Tuning a minibinder against a Gimesia DUF4279 protein

Our target is a DUF4279 domain-containing protein from Gimesia, with this sequence: MSTTNWCEIYVDGNISCQALAEEVIAITNAKNAHSYNGRRWEVSTTVLSIDVERNQNQKYSSIWSRISAWWRNEKVADDEFLFYPLVISAEPNHESVYKEYKDLIAQIIQRIKCLGLRFALVADFEVE

The site spans several strands and the neighboring helical and loop residues. Facing it is an 83-residue minibinder, which starts out as: MGEVELLVVVEGNGRTRHYRVRIKTIEVDEEEDEVVYEVELEQLDSPGPPRIHTVEVRVKGAFGTAAAMRRHLVRAALLDARQ

This is the structural model for those sequences.
């Protein structure tokens, strides 16, 4: 069984992509962060690489499908997190920093909870 | 032809789910710069027979890291299994 310690955190709530990226920058103490177009932020430190971006997954393939779902009053299922508007994608830079990396991910998740945001985590490791 | 096995955890909405994920390269098209992967998701949380979903994912171009590749393929498989 192979592990690379990647994760994705899907985030929903009253927060912009830039504001979420600023929270990540503060937690990681990143000195270098780059925004390509205001919709994606790359955050890098010696420990990890993180992207904070708008989610590109589409729940409905067309506007007609979205209108139809609205008229049927469809409820959001548990796996609807795949369509949350924001995604934090992260991976550690090296095996020697896995503990530090996981501690930062846990801090990011704790901050998301403190802000009252909904989230879901997909990872190939257990977050404490 | 490599095969990768992962244990993937999905946590949200007060629930935690575990998947055994197998990723296998089944086709490489060097002329189109594409790779086709077979991704198998086996959900491990039920006492009955495991629910297994298999999907082929076609990817154009290369990933920068193994983590990026696995992340992309797991996401694609989760999306497909939902539909």
């Amino acid at each position: 069984m192979s592990t690379t310690n990647w994760c994705e955190i899907y985030v929903d709530g009253n927060i912009s992509c830039q504001a979420l990226a600023e929270e990540v920058i503060a937690i990681t103490n990143a000195k270098n962060a780059h925004s390509y177009n205001g919709r994606r932020w790359e955050v890098s430190t010696t420990v990890l690489s993180i992207d904070v971006e708008r989610n590109q997954n589409q729940k409905y393939s067309s506007i007609w499908s979205r209108i139809s779902a609205w008229w049927r009053n469809e409820k959001v299922a548990d796996d609807e997190f795949l369509f949350y508007p924001l995604v934090i994608s992260a991976e550690p830079n090296h095996e020697s920093v896995y503990k530090e990396y996981k501690d930062l991910i846990a801090q990011i998740i704790q901050r998301i909870k403190c802000l009252g945001l909904r989230f879901a985590l997909v990872a190939d490791f257990e977050v404490e | 032809m490599g095969e990768v096995e992962l244990l993937v955890v999905v946590e949200g909405n007060g629930r935690t789910r575990h998947y055994r994920v197998r990723i296998k390269t089944i086709e490489v098209d060097e002329e189109e710069d594409e790779v086709v992967y077979e991704v198998e998701l086996e959900q491990l949380d039920s006492p009955g027979p495991p629910r297994i979903h298999t999907v082929e994912v076609r990817v154009k171009g290369a990933f920068g890291t193994a983590a990026a590749m696995r992340r992309h393929l797991v996401r694609a498989a989760l999306l497909d299994a939902r539909q």

The binder's first strand pairs with the target's backbone at Leu121 and Ala123, while its helix lies across target Trp6, Glu91 and Leu82. All the structures and binding changes here come from computation, not experiment.

We begin with two binder swaps, A67Y and R82K, both in the helix. Ala67 rests against target Trp6 and Glu91, and Arg82 against Asp79 and Phe83. This mutant ranks far worse than the start. Tyr67 trades Trp6 for target Thr4 and Pro92, Lys82 pairs with target Glu80, and the salt bridges to target Asp78 and Asp79 disappear. Tyrosine may be too bulky here, though neither swap is isolated.

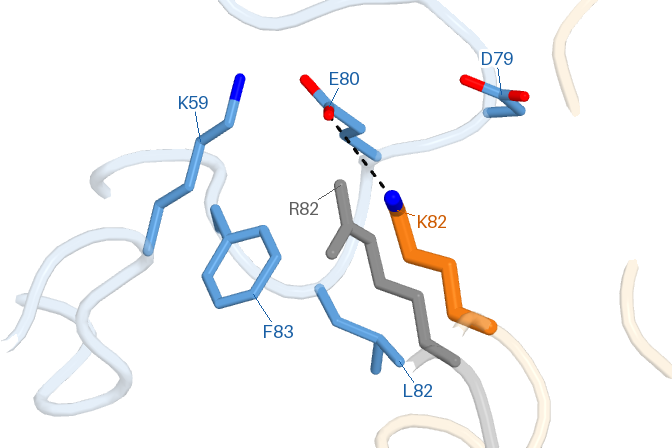
R82K is shown near target Asp79, Glu80 and Phe83, with the old side chain gray, the new one orange and target residues blue. These views use one predicted model apiece and draw its polar contacts as dashes; a bond that most other predictions lack is treated as absent in the text.

Next come L6M and G64P. Leu6, in the first strand, only grazes target Ser2, Trp6 and Asp124, and loop residue Gly64 has no lasting partner. The mutant outperforms the start in silico and becomes the parent sequence, on which we build. Met6 settles against target Trp6, while Pro64 stays out of contact. Flexible methionine may fit the ring better, or proline may stiffen the loop.

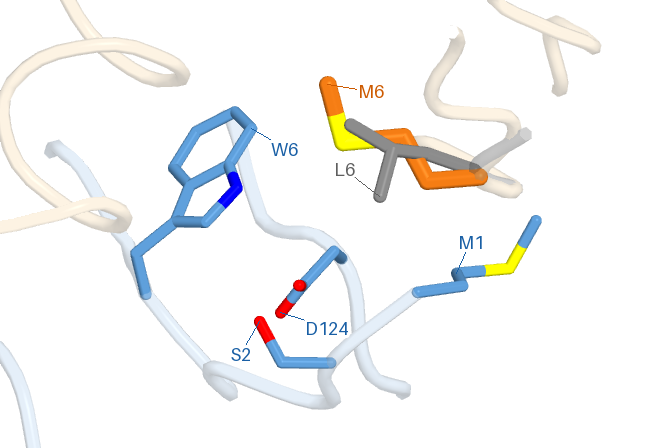
L6M is shown with target Ser2, Trp6 and Asp124.

Now take L7S and G12M in the first strand. Leu7 brushes target Ala123 and Asp124, and Gly12 brushes Phe119 and Ala120. The ranking hardly moves, so neither is kept. Ser7 remains peripheral, and Met12 reaches target Phe81 and Ala120 without evident net benefit.

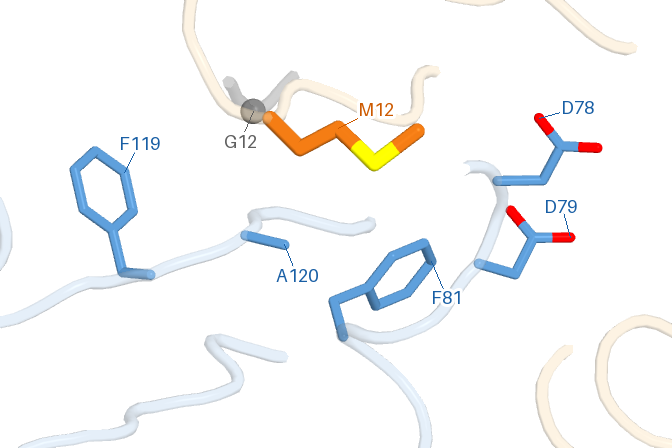
G12M is shown with target Phe81, Phe119 and Ala120.

L7P, G12A and N13A revisit those lightly engaged positions and add loop residue Asn13, which skims target Asp79, Tyr84 and Phe119. This mutant is superior by the score, and all three swaps join the parent sequence. Pro7 meets target Met1 and Thr3, Ala12 meets Phe81, and Ala13 has no regular partner. Compact nonpolar contacts at both ends of the strand may explain the gain.

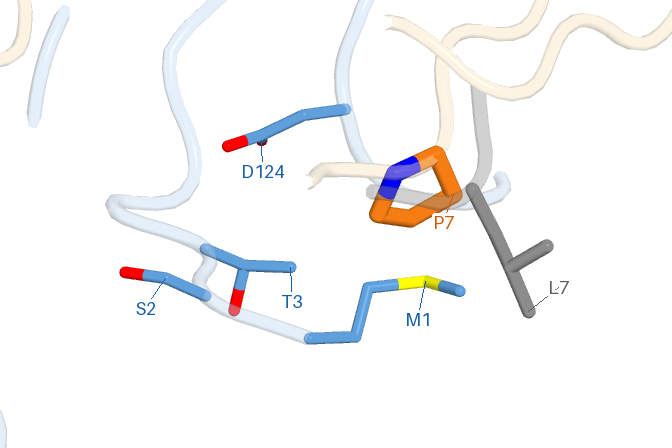
L7P is shown with target Met1, Thr3 and Asp124.

Back on the helix, we have A66E and R70Q. Ala66 grazes target Thr4, while Arg70 hydrogen-bonds to Ser2 and leans on Trp6. The result is level with the parent sequence, which stays. Glu66 still only grazes, and Gln70 bonds to target Thr4 and Trp6, but binder Met6 leaves Trp6, perhaps making an even trade.

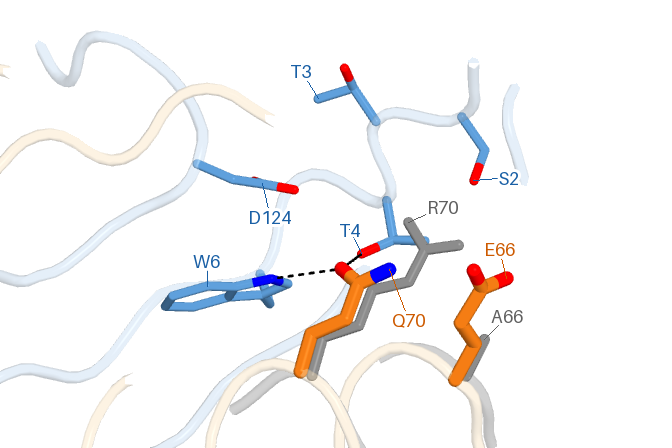
R70Q and A66E are shown with target Ser2, Thr4 and Trp6.

Suppose we repeat A66E and R70Q and add Q43F, at a third-strand position outside the interface. Again the ranking is about unchanged. Gln70 makes the same bonds, and Phe43 finds no partner. The bridges to target Asp78 and Asp79 vanish while one to Glu80 forms, suggesting that these pairings are replaceable.

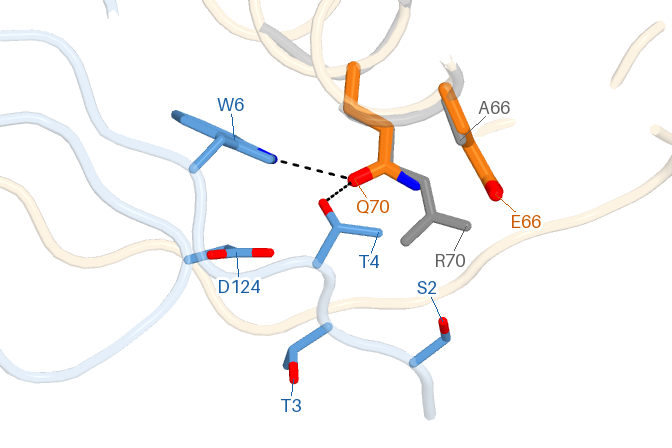
R70Q and A66E appear beside target Thr4, Trp6 and Asp124.

Consider A12R, R17L and R82S. Ala12 touches target Phe81, second-strand Arg17 pairs with Asp79, and Arg82 lies against Phe83. The mutant roughly ties with the parent sequence. Arg12 spans target Asp79, Phe81 and Ala120, Leu17 disengages, and Ser82 only skims Leu82. Either the old arginines contribute little or the new one compensates.

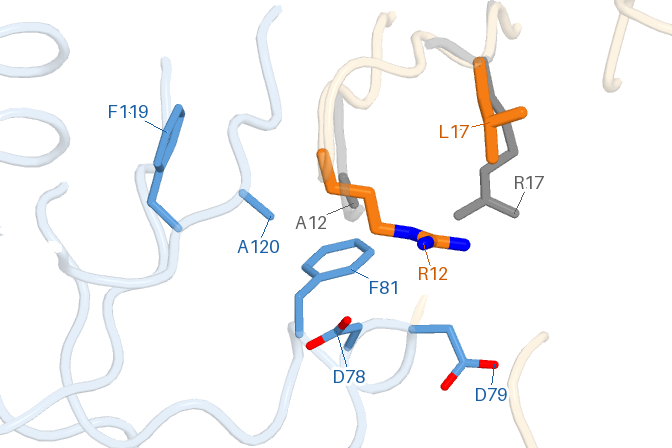
A12R and R17L are shown with target Asp79, Phe81 and Ala120.

Then we try P7H, V9L and A67F. Pro7 contacts target Met1 and Thr3, Val9 contacts Ala123 and Glu126, and Ala67 sits against Trp6 and Glu91. This combination underperforms in silico. His7 loses proline's contacts, Leu9 preserves valine's, and Phe67 additionally reaches target Thr3, Thr4 and Pro92. Extra contact need not mean better fit: the ring may crowd its neighbors, or losing proline may be the cost.

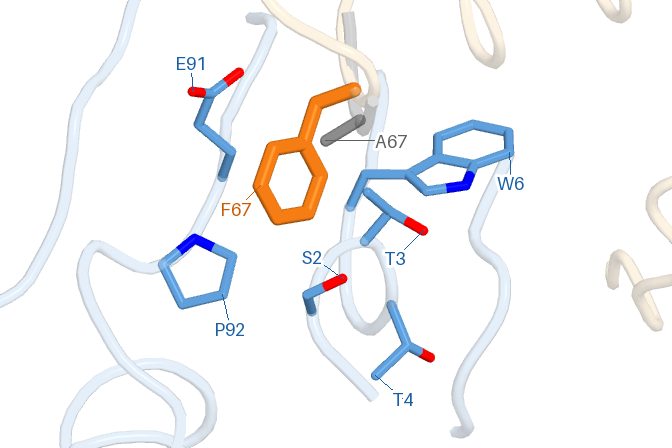
A67F is shown with target Thr4, Trp6, Glu91 and Pro92.

What about M6F, E11V and R70Q? Met6 and Arg70 both touch target Trp6, and Glu11 bonds through its backbone to Leu121. The mutant ranks about the same. Phe6 makes only glancing contact, Gln70 bonds to target Trp6, and Val11 keeps the backbone bond while resting against Leu121. Backbone pairing probably explains the tolerance at position 11.

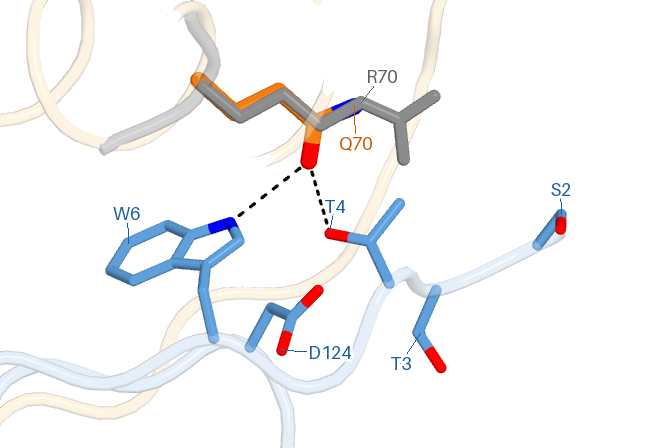
R70Q is shown with target Ser2, Thr4 and Trp6.

The next mutant carries V10I, A67P and L78G. Val10 sits against target Phe81 and Val122, Ala67 against Trp6 and Glu91, and helix residue Leu78 against Leu82 and Val122. It is inferior by the score. Ile10 keeps its partners, but Pro67 loses target Trp6 and Gly78 scarcely reaches Leu82. Lost hydrophobic contact is a plausible cause, and both glycine and proline can unsettle a helix.

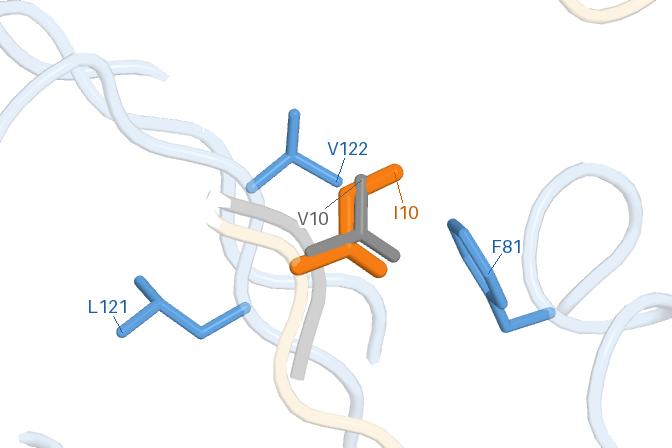
V10I is shown with target Phe81, Leu121 and Val122.

Turn to H18Y and A66E. His18, on the second strand, hydrogen-bonds to target Glu126, and Ala66 lies just within reach of Thr4. There is no clear change in rank. Tyr18 retains the bond, and Glu66 now leans on target Thr4. One hydrogen-bond donor apparently stands in for another.

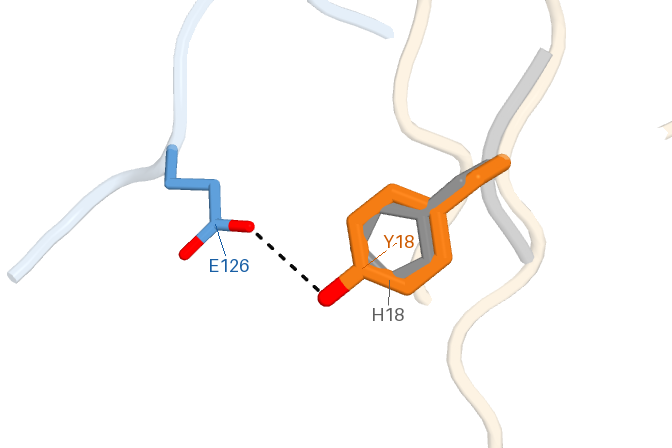
H18Y is shown with target Glu126.

Now we make E11Q, R71W and L79I. Glu11 pairs with target Leu121. In the helix, Arg71 lies across target Trp6, Glu8 and Ser89 and forms a salt bridge with Glu91, while Leu79 touches Asn57, Leu82 and Phe83. The mutant underperforms by a wide margin in silico. The binder shifts, and although Gln11 gains contacts, Trp71 keeps only target Trp6 and Ile79 only Leu82. Removing a positive charge between two glutamates is a likely cost, and branched isoleucine may fit poorly too.

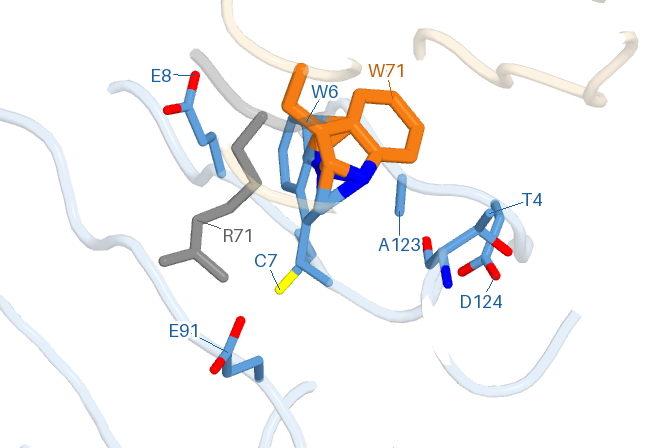
R71W is shown with target Trp6, Glu8 and Glu91.

E30P and F63P alter two binder loop residues with no persistent hold on the target. The mutant is on a par with the parent sequence. Neither proline engages the target, which probably explains the indifference.

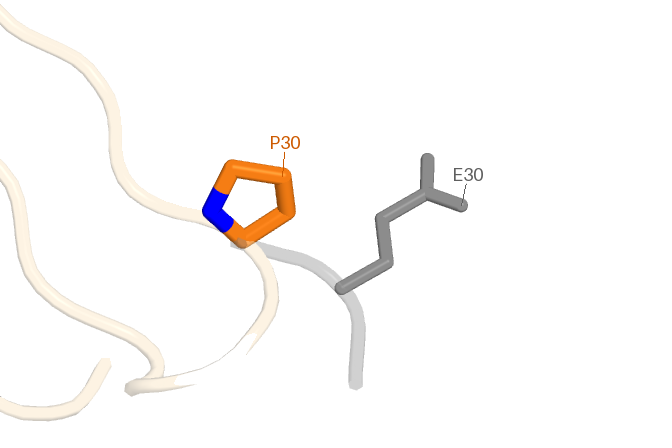
E30P is shown with no target residue near enough to draw.

Take V10G, R20N and R71E together. Val10 covers target Phe81 and Val122, second-strand Arg20 brushes Met1, and Arg71 bridges to Glu91. This mutant ranks far worse. It cannot be placed reliably on the target, so we have no new contacts to read. Plausibly, glycine strips away a hydrophobic anchor while glutamate repels target Glu8 and Glu91.

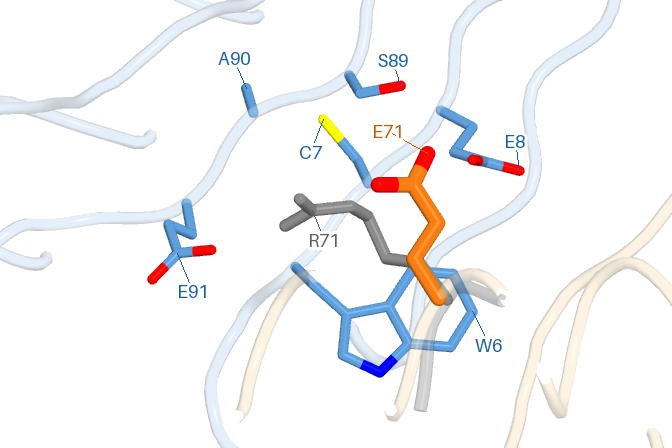
R71E is shown near target Trp6, Glu8 and Glu91, with the mutant overlaid on the earlier design's pose.

Here are V36T and R70Q. Val36, in the third strand, is outside the interface, and Arg70 contacts target Ser2 and Trp6. The ranking holds about steady. Thr36 remains uninvolved, and Gln70 bonds to target Thr4 and Trp6 as binder Met6 loses its contact, again suggesting an even exchange.

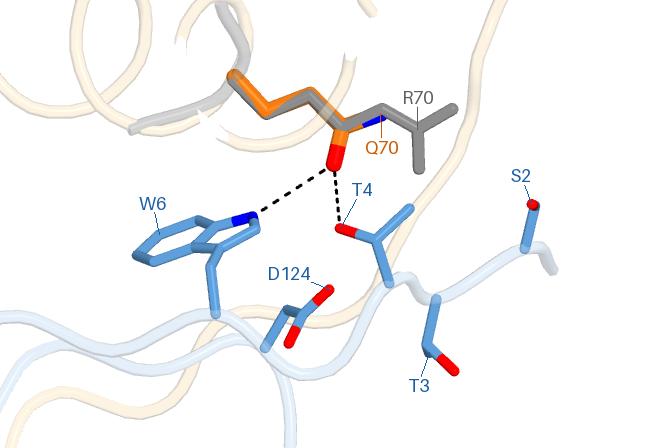
R70Q appears beside target Ser2, Thr4 and Trp6.

Another mutant combines V8L, E11L and L78S. Val8 touches target Trp6, Glu11 pairs with Leu121, and Leu78 covers Leu82 and Val122. It is greatly inferior by the score. The binder moves and loses its bridges to target Asp78 and Asp79, though Leu8 keeps Trp6 and Leu11 keeps the backbone bond. Ser78 touches target Phe81 and Leu82 but not Val122. A small polar residue probably suits this greasy patch badly, consistent with the L78G mutant, although neither isolates the position.

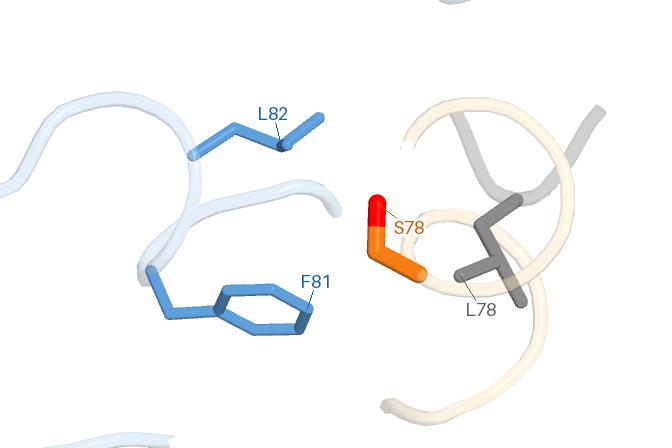
L78S is shown near target Phe81 and Leu82, with the old binder overlaid on the new pose.

The best design overall therefore carries L6M, L7P, G12A, N13A and G64P. It ranks better than the start, and its interface is predicted with confidence. Its sequence is: MGEVEMPVVVEAAGRTRHYRVRIKTIEVDEEEDEVVYEVELEQLDSPGPPRIHTVEVRVKGAFPTAAAMRRHLVRAALLDARQ

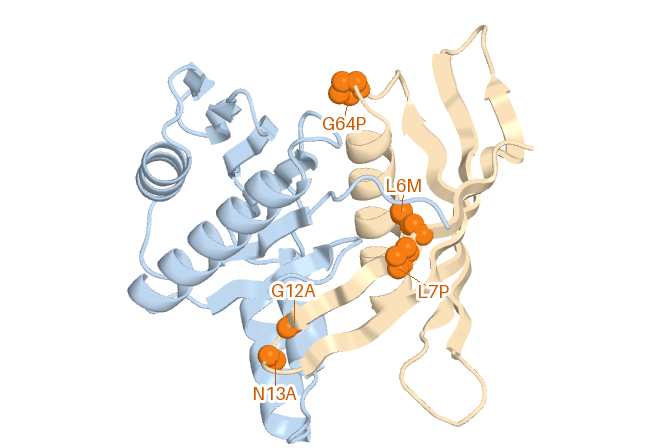
The whole final complex is shown with the target pale blue, the binder pale orange and side chains that differ from the start as orange spheres.

So what does this target want? The predictions favor a binder strand paired with target Leu121 and Ala123, with hydrophobic Val8 on Trp6 and Val10 on Phe81 and Val122. Modest nonpolar residues, the binder's Met6, Pro7 and Ala12, extend that surface, though each arrives alongside other swaps. On the binder's helix, the predictions favor a small Ala67, a long, positive Arg71 beside target Glu8 and Glu91, and leucines at 78 and 79 over target Leu82. Binder positions 11, 17, 18, 66 and 70 appear more forgiving. Judging from these combined swaps, predicted binding is best served by avoiding rings at 67, loss of the positive charge at 71, and tiny or polar residues at 10 and 78.